# Binding a mixed acidic and hydrophobic surface on an acetyltransferase

When carboxylates lie beside exposed hydrophobic side chains, a binder must cover the nonpolar groups without leaving buried charges short of partners. This was the problem posed by a patch of strands and loops on the target, [ribosomal protein bS18]-alanine N-acetyltransferase from Ferrimonas.

Target sequence: MAVTFVDAAQAPFEALWTIEQGAHAMPWSESLLRSCLSTPYWGEAMQADGVVGFYLFQQVLDEVTLMNICIEPARQGEGLGSVLLQRALSRAVEAGAVQCFLEVRASNLSALALYQKMGFVEDGRRKGYYPTADGREDAVLMSRSLT

Starting antibody Fv: VH: DVQLQESGPSLVKPSQTLSLTCSVTGDSVTYGFQSWIRKFPGNRLEYMGYVRFGGRTNYNPSLKSRISITRDTSKNQYYLDLNSVTTEDTATYYCANNNLRYWGQGTLVTVSA VL: DIVLTQSPATLSVTPGNSVSLSCRASQSGRIRVHWYQQKSHESPRLLIKYASELHSGIPSRFSGSGSGTDFTLSINSVETEDFGMYFCQQTFSLPITFGGGTKLEIK

Structure prediction before any mutation:
């Protein structure tokens, strides 16, 4: 399986938007996704017979925050999340980053496992940060050195 | 080992363009982030903006229409131009790089008739 | 813009005593702060990065803590060379912003 990568801003927006809506329980709005396709945000779309996933960073000097990462639902469970995250971190190093940060819902156990596998460590939690259908849940704050 | 030094006029008249140079030794301005920061009387710091590798810039919105940050990689220097200055632009100006780990000594610029 | 509020504005201390300086951010989020020292007629010097990581060459009497909106710089057993201004700085959001500073002075 050969994958290729293109600048997320050059990928068909509708492809990114379709993946966003299908991959997340609480998707971003269309306007938020559009706003993250230009400075200070950047990222790539992963292609394997069409767009199958993407990532987006916000970059401030040599620090990046992983704002979004997702794989289209039909392709989940194939290890593509690891491929995409490894690519994202490599590109962050090339972009001059030395530290990567993220926040994730405490209930998102598969994302937490992926981030831990990829060398992220928990820095703390923000109690009740994310809304849920019935109330609120914590955000887990994680980071990884890229040096 | 990394050193930055600001140079330029210490006195500028209102409505003129303030132009400063940052000379860098021990590191290359081709890579990383090259910033300008100023400190006003009363110790308030303001981040002005950067130029990064690849030439892209980001400016504080408060200065957006007046500021330009550029570089010359062959001289290992980068520059600040601030147009249409007023007395409120009187400050000590610093250049800094790489997440503000290395700072120049600072240069006081007074804007006065 | 994210406003960083430092308190107290001035802190008087006898050398040998310990102090804590506060930096509070105006928005909750992924606020991460760096701490700088600036002595009279000198440039700012980086002390702490990423809220809690001691920068290379900085004495271990300096430490940082906090997350979210509340951050603290601690100096254990203040030495005479520690007097000066201390600034926090955030890097989560553009534009980058600094706190108003805390002046550490001899009591």
């Amino acid at each position: 399986m050969a994958v290729t990568f293109v600048d997320a801003a050059q990928a068909p927006f509708e492809a990114l938007w379709t993946i966003e809506q299908g991959a997340h329980a609480m998707p971003w709005s269309e306007s938020l996704l559009r706003s993250c396709l230009s400075t200070p945000y950047w990222g790539e779309a992963m292609q394997a017979d069409g767009v199958v996933g993407f990532y987006l960073f916000q970059q401030v000097l040599d620090e990046v925050t992983l704002m979004n990462i997702c794989i289209e639902p039909a392709r989940q469970g194939e290890g593509l999340g690891s491929v995409l995250l490894q690519r994202a971190l490599s590109r962050a190093v090339e972009a001059g980053a030395v530290q990567c940060f993220l926040e994730v819902r405490a209930s998102n156990l598969s994302a937490l496992a992926l981030y831990q596998k990829m060398g992220f460590v928990e820095d703390g939690r923000r109690k009740g940060y994310y809304p849920t259908a019935d109330g609120r849940e914590d955000a887990v704050l994680m980071s990884r050195s890229l040096t | 080992d990394v050193q930055l030094q600001e140079s330029g006029p210490s006195l500028v008249k209102p409505s003129q363009t303030l132009s400063l140079t940052c000379s860098v030794t021990g590191d290359s301005v081709t890579y990383g982030f090259q910033s300008w920061i100023r400190k006003f009387p009363g110790n308030r710091l303001e981040y002005m903006g950067y130029v990064r590798f690849g030439g892209r810039t980001n400016y504080n919105p408060s200065l957006k229409s007046r500021i330009s940050i550029t570089r010359d990689t062959s001289k290992n220097q980068y520059y600040l131009d601030l147009n249409s200055v007023t007395t409120e632009d009187t400050a000590t100006y610093y250049c800094a790089n790489n997440n503000l780990r290395y700072w120049g000594q600072g240069t006081l610029v007074t804007v006065s008739a | 813009d994210i406003v960083l509020t430092q308190s107290p504005a001035t802190l008087s201390v006898t050398p040998g005593n310990s102090v804590s300086l506060s930096c509070r951010a105006s928005q909750s989020g992924r606020i991460r702060v760096h701490w700088y020292q600036q002595k009279s007629h000198e440039s700012p010097r980086l002390l702490i990065k990423y809220a809690s990581e001691l920068h290379s060459g900085i004495p271990s009497r300096f430490s940082g803590s906090g997350s979210g909106t509340d951050f603290t710089l601690s100096i254990n057993s203040v030495e005479t060379e520690d007097f000066g201004m201390y600034f926090c700085q955030q890097t989560f959001s553009l534009p980058i912003t600094f706190g108003g500073g805390t002046k550490l002075e001899i009591k």

All structures and outcomes here were predicted by structural modelling and, though plausible, remain untested. Binder residues are marked HC (heavy chain) or LC (light chain) and numbered sequentially along each chain, while unmarked residues belong to the target.

## The light chain at target Glu63

The first candidate carried LC Thr91Phe, replacing a CDR-L3 threonine that lay against target Glu63 and hydrogen-bonded to it. The substitution was computed to be strongly unfavorable, leaving the starting design as the running best. No reliable binding arrangement emerged. A phenyl ring probably crowded this spot while depriving the carboxylate of a hydroxyl partner.

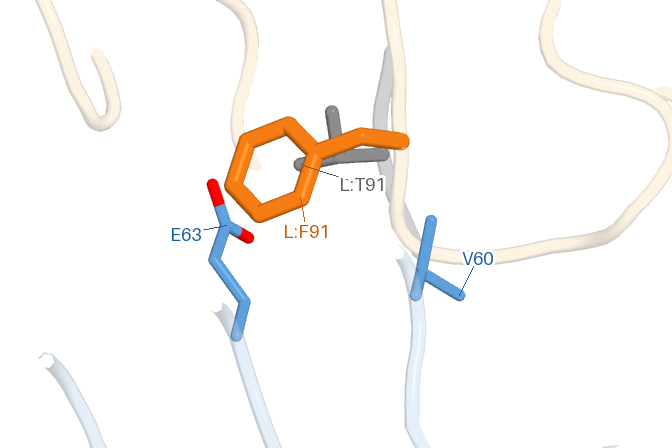
LC Thr91Phe is overlaid on the earlier pose, with the old side chain gray, the new one orange, and target Val60 and Glu63 blue. Only one of the repeated predictions is pictured each time, with dashes for its possible hydrogen bonds; the text follows the consensus of the predictions, so the two can differ.

## The heavy chain around target Gln59 to Asp62

In CDR-H2, HC Arg52Tyr changed a residue that only grazed target Gln59 and Ala95. This candidate was predicted to be beneficial and became the running best. The tyrosine itself merely brushed Gln59, but HC Phe33 now met Gly96 and HC Tyr50 bonded to the Leu61 backbone, while CDR-L1 lost hydrogen bonds to Arg126. The benefit may have come from neighbors settling differently.

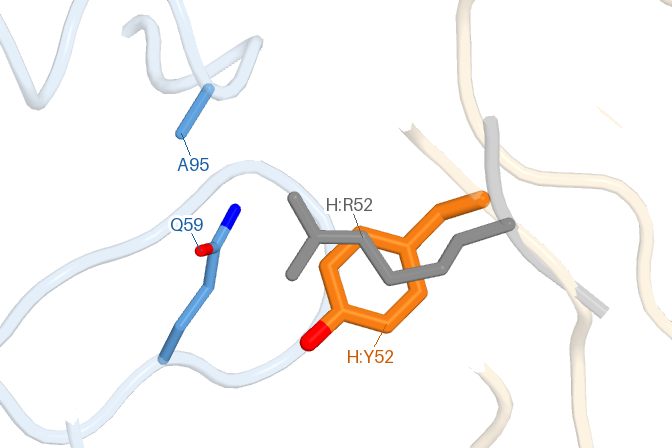
HC Arg52Tyr is shown with target Gln59 and Ala95.

HC Asn58Leu put a hydrophobic side chain where asparagine had skimmed target Thr39 and Pro40. The predicted effect was neutral, and the substitution was not kept. Leucine rested against Pro40, and LC His34 gained a hydrogen bond to Glu63, but the extra contact apparently mattered little.

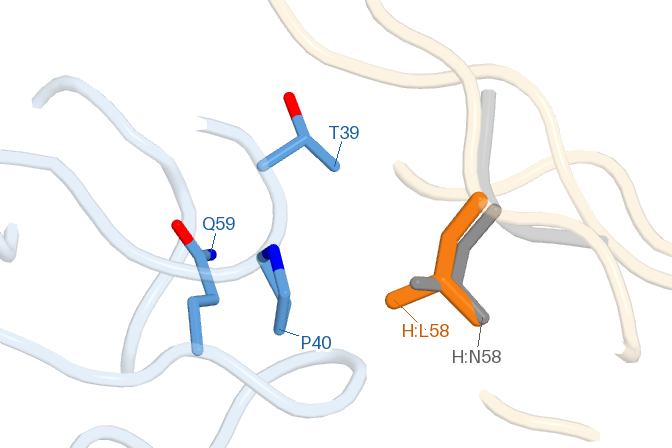
HC Asn58Leu is shown with target Thr39, Pro40 and Gln59.

HC Asn99Gly removed a CDR-H3 side chain that touched and hydrogen-bonded to target Asp62. Its removal was computed to be favorable and was carried forward. Glycine made only faint contact with Leu61 and Asp62. Meanwhile LC Thr91 shifted its packing from Val60 to Glu63, and LC Tyr50 lost a hydrogen bond to Glu63. Extra room or backbone freedom beside the target loop may have outweighed the lost bonds.

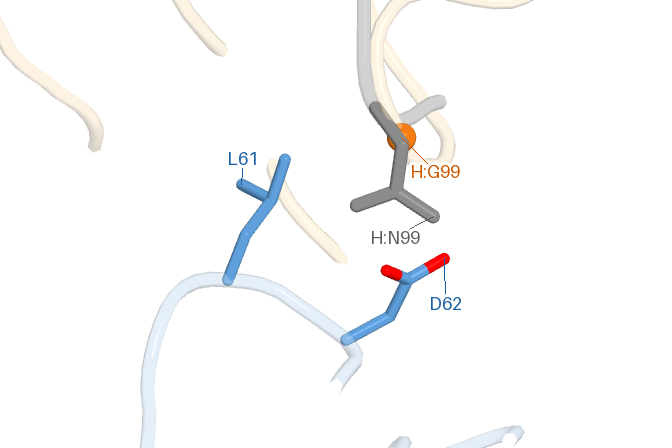
HC Asn99Gly is shown beside target Leu61 and Asp62.

## CDR-L1 and the strands around target Phe101

LC Ile31Thr shortened a side chain that leaned on target Phe101 and Asp123. With a neutral prediction, the running best kept isoleucine. Threonine scarcely reached either residue, and LC Arg30 exchanged its Glu103 salt bridge for contacts with Phe101 and the Leu102 backbone. HC Arg101 also paired with Asp62, so gains and losses plausibly cancelled.

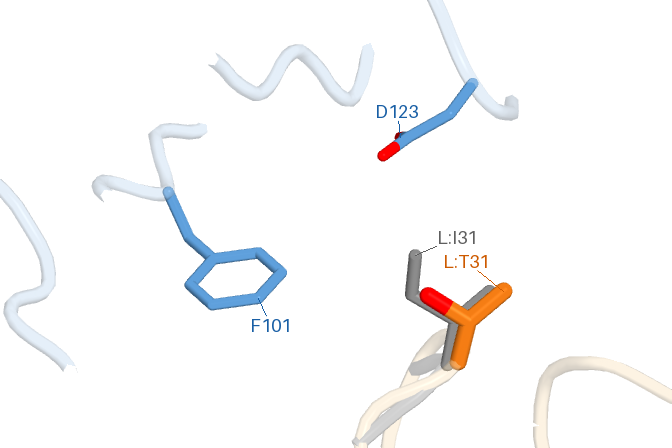
LC Ile31Thr is shown with target Phe101 and Asp123.

Next door, LC Arg30Tyr replaced an arginine that formed a salt bridge with target Glu103 but also sat near the positive Arg126. The substitution was predicted to be beneficial and joined the running best. Tyrosine lay against Phe101, Asp123 and Leu141 and hydrogen-bonded to Asp123. An uncharged ring with a polar tip probably suited this mixed surface and relieved the repulsion.

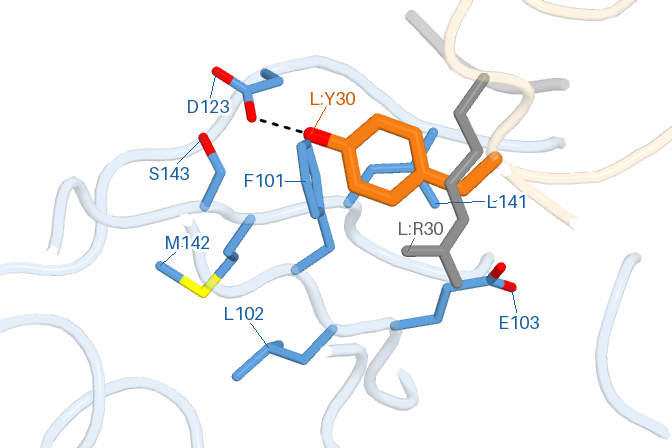
LC Arg30Tyr is shown among target Phe101, Glu103, Asp123 and Leu141.

One candidate combined LC Tyr30Asp, at that same ring, with LC Leu94Asn, at a CDR-L3 leucine covering target Pro40 and Val60. The pair was predicted to be severely deleterious and was discarded. The antibody could not be placed with confidence. Aspartate may have been repelled by Glu103 and Asp123, although this candidate could not separate the two substitutions.

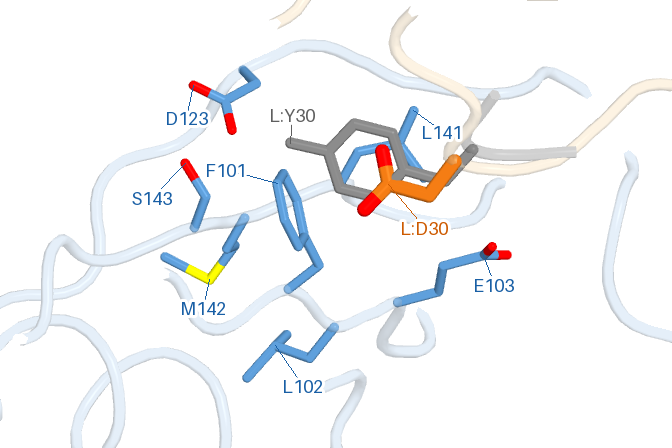
LC Tyr30Asp is overlaid on the earlier pose near target Phe101, Glu103, Asp123 and Leu141.

## CDR-H2 and CDR-L3 beside target Val60 and Leu61

HC Tyr50Arg altered a tyrosine that pressed against target Leu61 and hydrogen-bonded to its backbone. The computed effect was highly unfavorable, so tyrosine stayed. Arginine bonded to the Gln59 backbone instead. New contacts appeared at Trp42 and Asp7 as others vanished at Gly96, Asp123 and Arg126, suggesting that the antibody shifted once this position stopped covering Leu61.

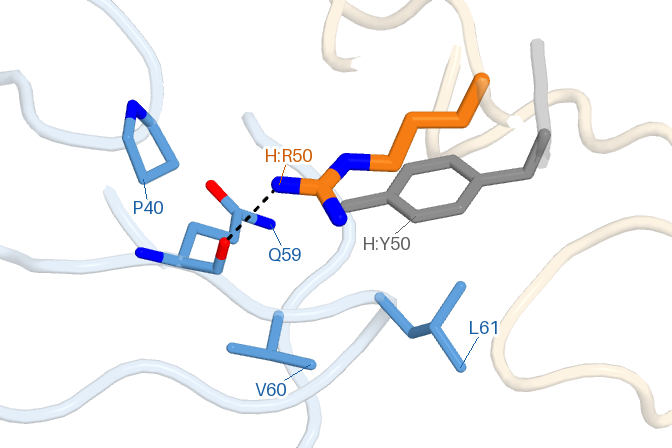
HC Tyr50Arg is shown with target Pro40, Gln59, Val60 and Leu61.

Another candidate paired HC Phe53Lys, at a position without consistent target contact, with LC Leu94Asn, at the leucine over Pro40 and Val60. Together they were computed to be favorable, and both entered the running best. Lysine just reached Glu94, while asparagine preserved the leucine's contacts and added a hydrogen bond to the Gln59 backbone.

HC Tyr52 also settled against Ala95 and bonded to the backbones of Glu94 and Gly96, although the bonds from HC Tyr50 to Leu61 and LC His34 to Glu63 disappeared. The new backbone bonds may explain the gain, but neither substitution could be credited alone. Since LC Asn94 was tolerated here, LC Asp30 became the likelier cause of the earlier pair's poor result.

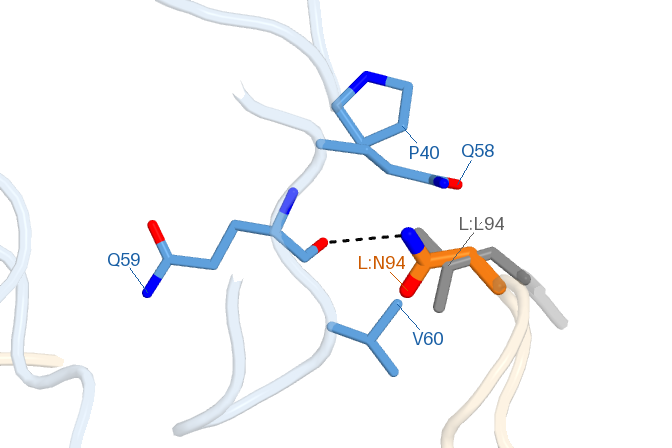
LC Leu94Asn is shown with target Pro40, Gln58, Gln59 and Val60.

LC Asn94Arg then exchanged that asparagine, with its contacts to Pro40, Val60 and the Gln59 backbone, for a long cation. It was predicted to be deleterious and was dropped. Arginine made the same contacts, so these did not explain the result. Losses elsewhere, between HC Arg56 and the Ala95 backbone and between LC Ile31 and Phe101, may have outweighed gains at Glu63 and Glu103.

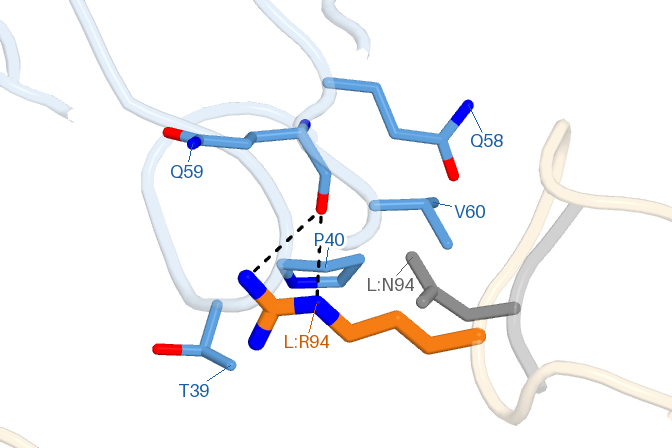
LC Asn94Arg is shown near target Pro40, Gln59 and Val60.

## Across the face from target Pro40 to Leu141

LC Arg32His replaced an arginine that formed a salt bridge with target Glu63, hydrogen-bonded to Thr65 and lay against Phe101. The computed outcome was unfavorable, and arginine remained. Of those contacts, histidine kept only Phe101, although the LC Phe92 backbone gained a bond to Gln58. Shorter and mostly uncharged, histidine probably could not supply the same polar interactions.

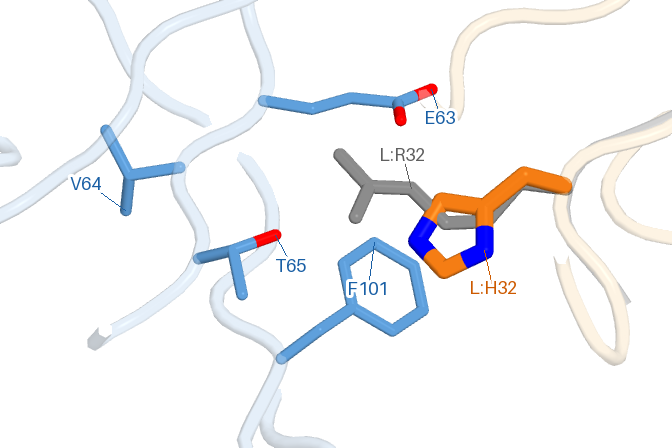
LC Arg32His is shown with target Glu63, Thr65 and Phe101.

HC Tyr50Glu introduced an acid where the ring by now simply rested on target Leu61. This was predicted to be neutral and was not adopted. Glutamate still contacted Leu61, presumably through its methylene groups. Set beside the arginine result, this suggested that covering Leu61 mattered more than aromaticity, though charge may also have contributed.

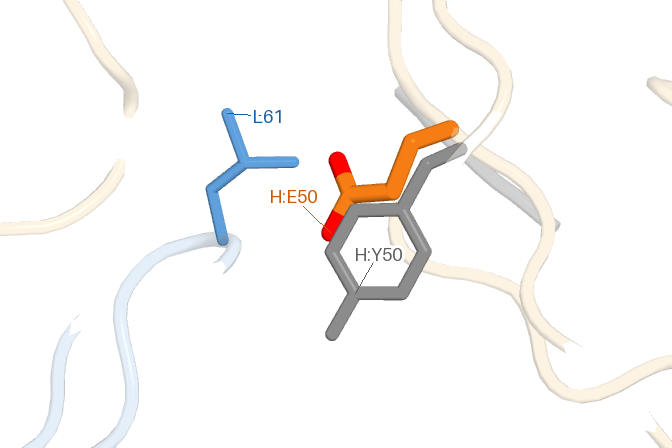
HC Tyr50Glu is shown against target Leu61.

LC Phe92Met changed a ring in glancing contact with target Gln58, Val60 and Glu103. The prediction was essentially unchanged, and the running best retained phenylalanine. Methionine lightly touched Gln58 and Val60, so neither side chain appeared to contribute much.

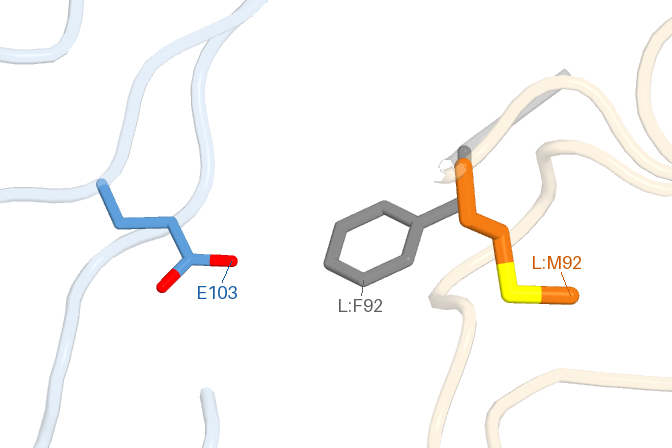
LC Phe92Met is shown with target Glu103.

LC Tyr30Trp came together with LC Asn94Tyr. The old tyrosine contacted target Asp123, Gly124 and Leu141 and bonded to the backbones of the first two, while the asparagine met Pro40, Val60 and the Gln59 backbone. The combination was computed to be neutral, and neither substitution was kept. Tryptophan spread over Phe101, Leu102, Asp123 and Leu141, whereas the new tyrosine retained only Pro40. Broader packing may have offset the lost hydrogen bonds, but the individual effects were unresolved.

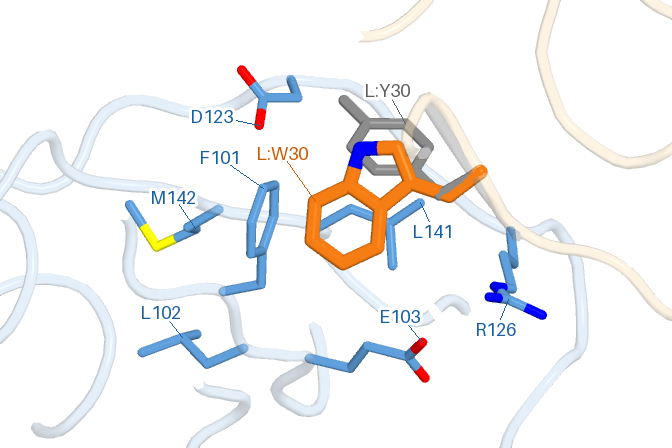
LC Tyr30Trp is shown among target Phe101, Leu102, Asp123 and Leu141.

## The whole interface

The overall best design carried HC Arg52Tyr, HC Phe53Lys, HC Asn99Gly, LC Arg30Tyr and LC Leu94Asn. It was computed to be far more favorable than the start, with a confidently modelled interface.

Final sequences: VH: DVQLQESGPSLVKPSQTLSLTCSVTGDSVTYGFQSWIRKFPGNRLEYMGYVYKGGRTNYNPSLKSRISITRDTSKNQYYLDLNSVTTEDTATYYCANNGLRYWGQGTLVTVSA VL: DIVLTQSPATLSVTPGNSVSLSCRASQSGYIRVHWYQQKSHESPRLLIKYASELHSGIPSRFSGSGSGTDFTLSINSVETEDFGMYFCQQTFSNPITFGGGTKLEIK

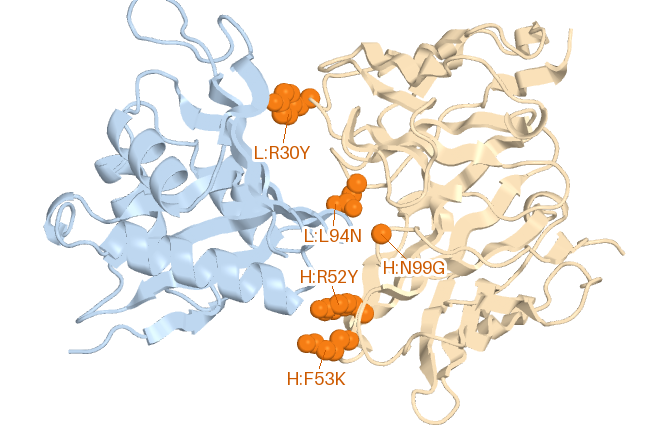
The final complex is shown with the target pale blue, the binder pale orange, and side chains that differ from the start as orange spheres.

The predictions favored polar partners for target Glu63: a long cation at LC Arg32 and a small hydroxyl side chain at LC Thr91, joined in the final model by LC Tyr50. Beside them, HC Phe33, HC Tyr50, HC Leu100 and LC Ile96 covered Leu61, with glycine preferred to asparagine at HC position 99. On the flanks, the predictions favored an uncharged aromatic at LC position 30 and side chains able to bond to the target backbone, such as HC Tyr52 and LC Asn94, the latter beneficial in combination with HC Lys53.

They argued against a bulky ring at LC position 91, histidine at LC position 32, arginine at HC position 50 or LC position 94, and probably an acid at LC position 30. Overall, they favored covering this target's hydrophobic patches while keeping Glu63 paired and giving its exposed backbone hydrogen-bond partners.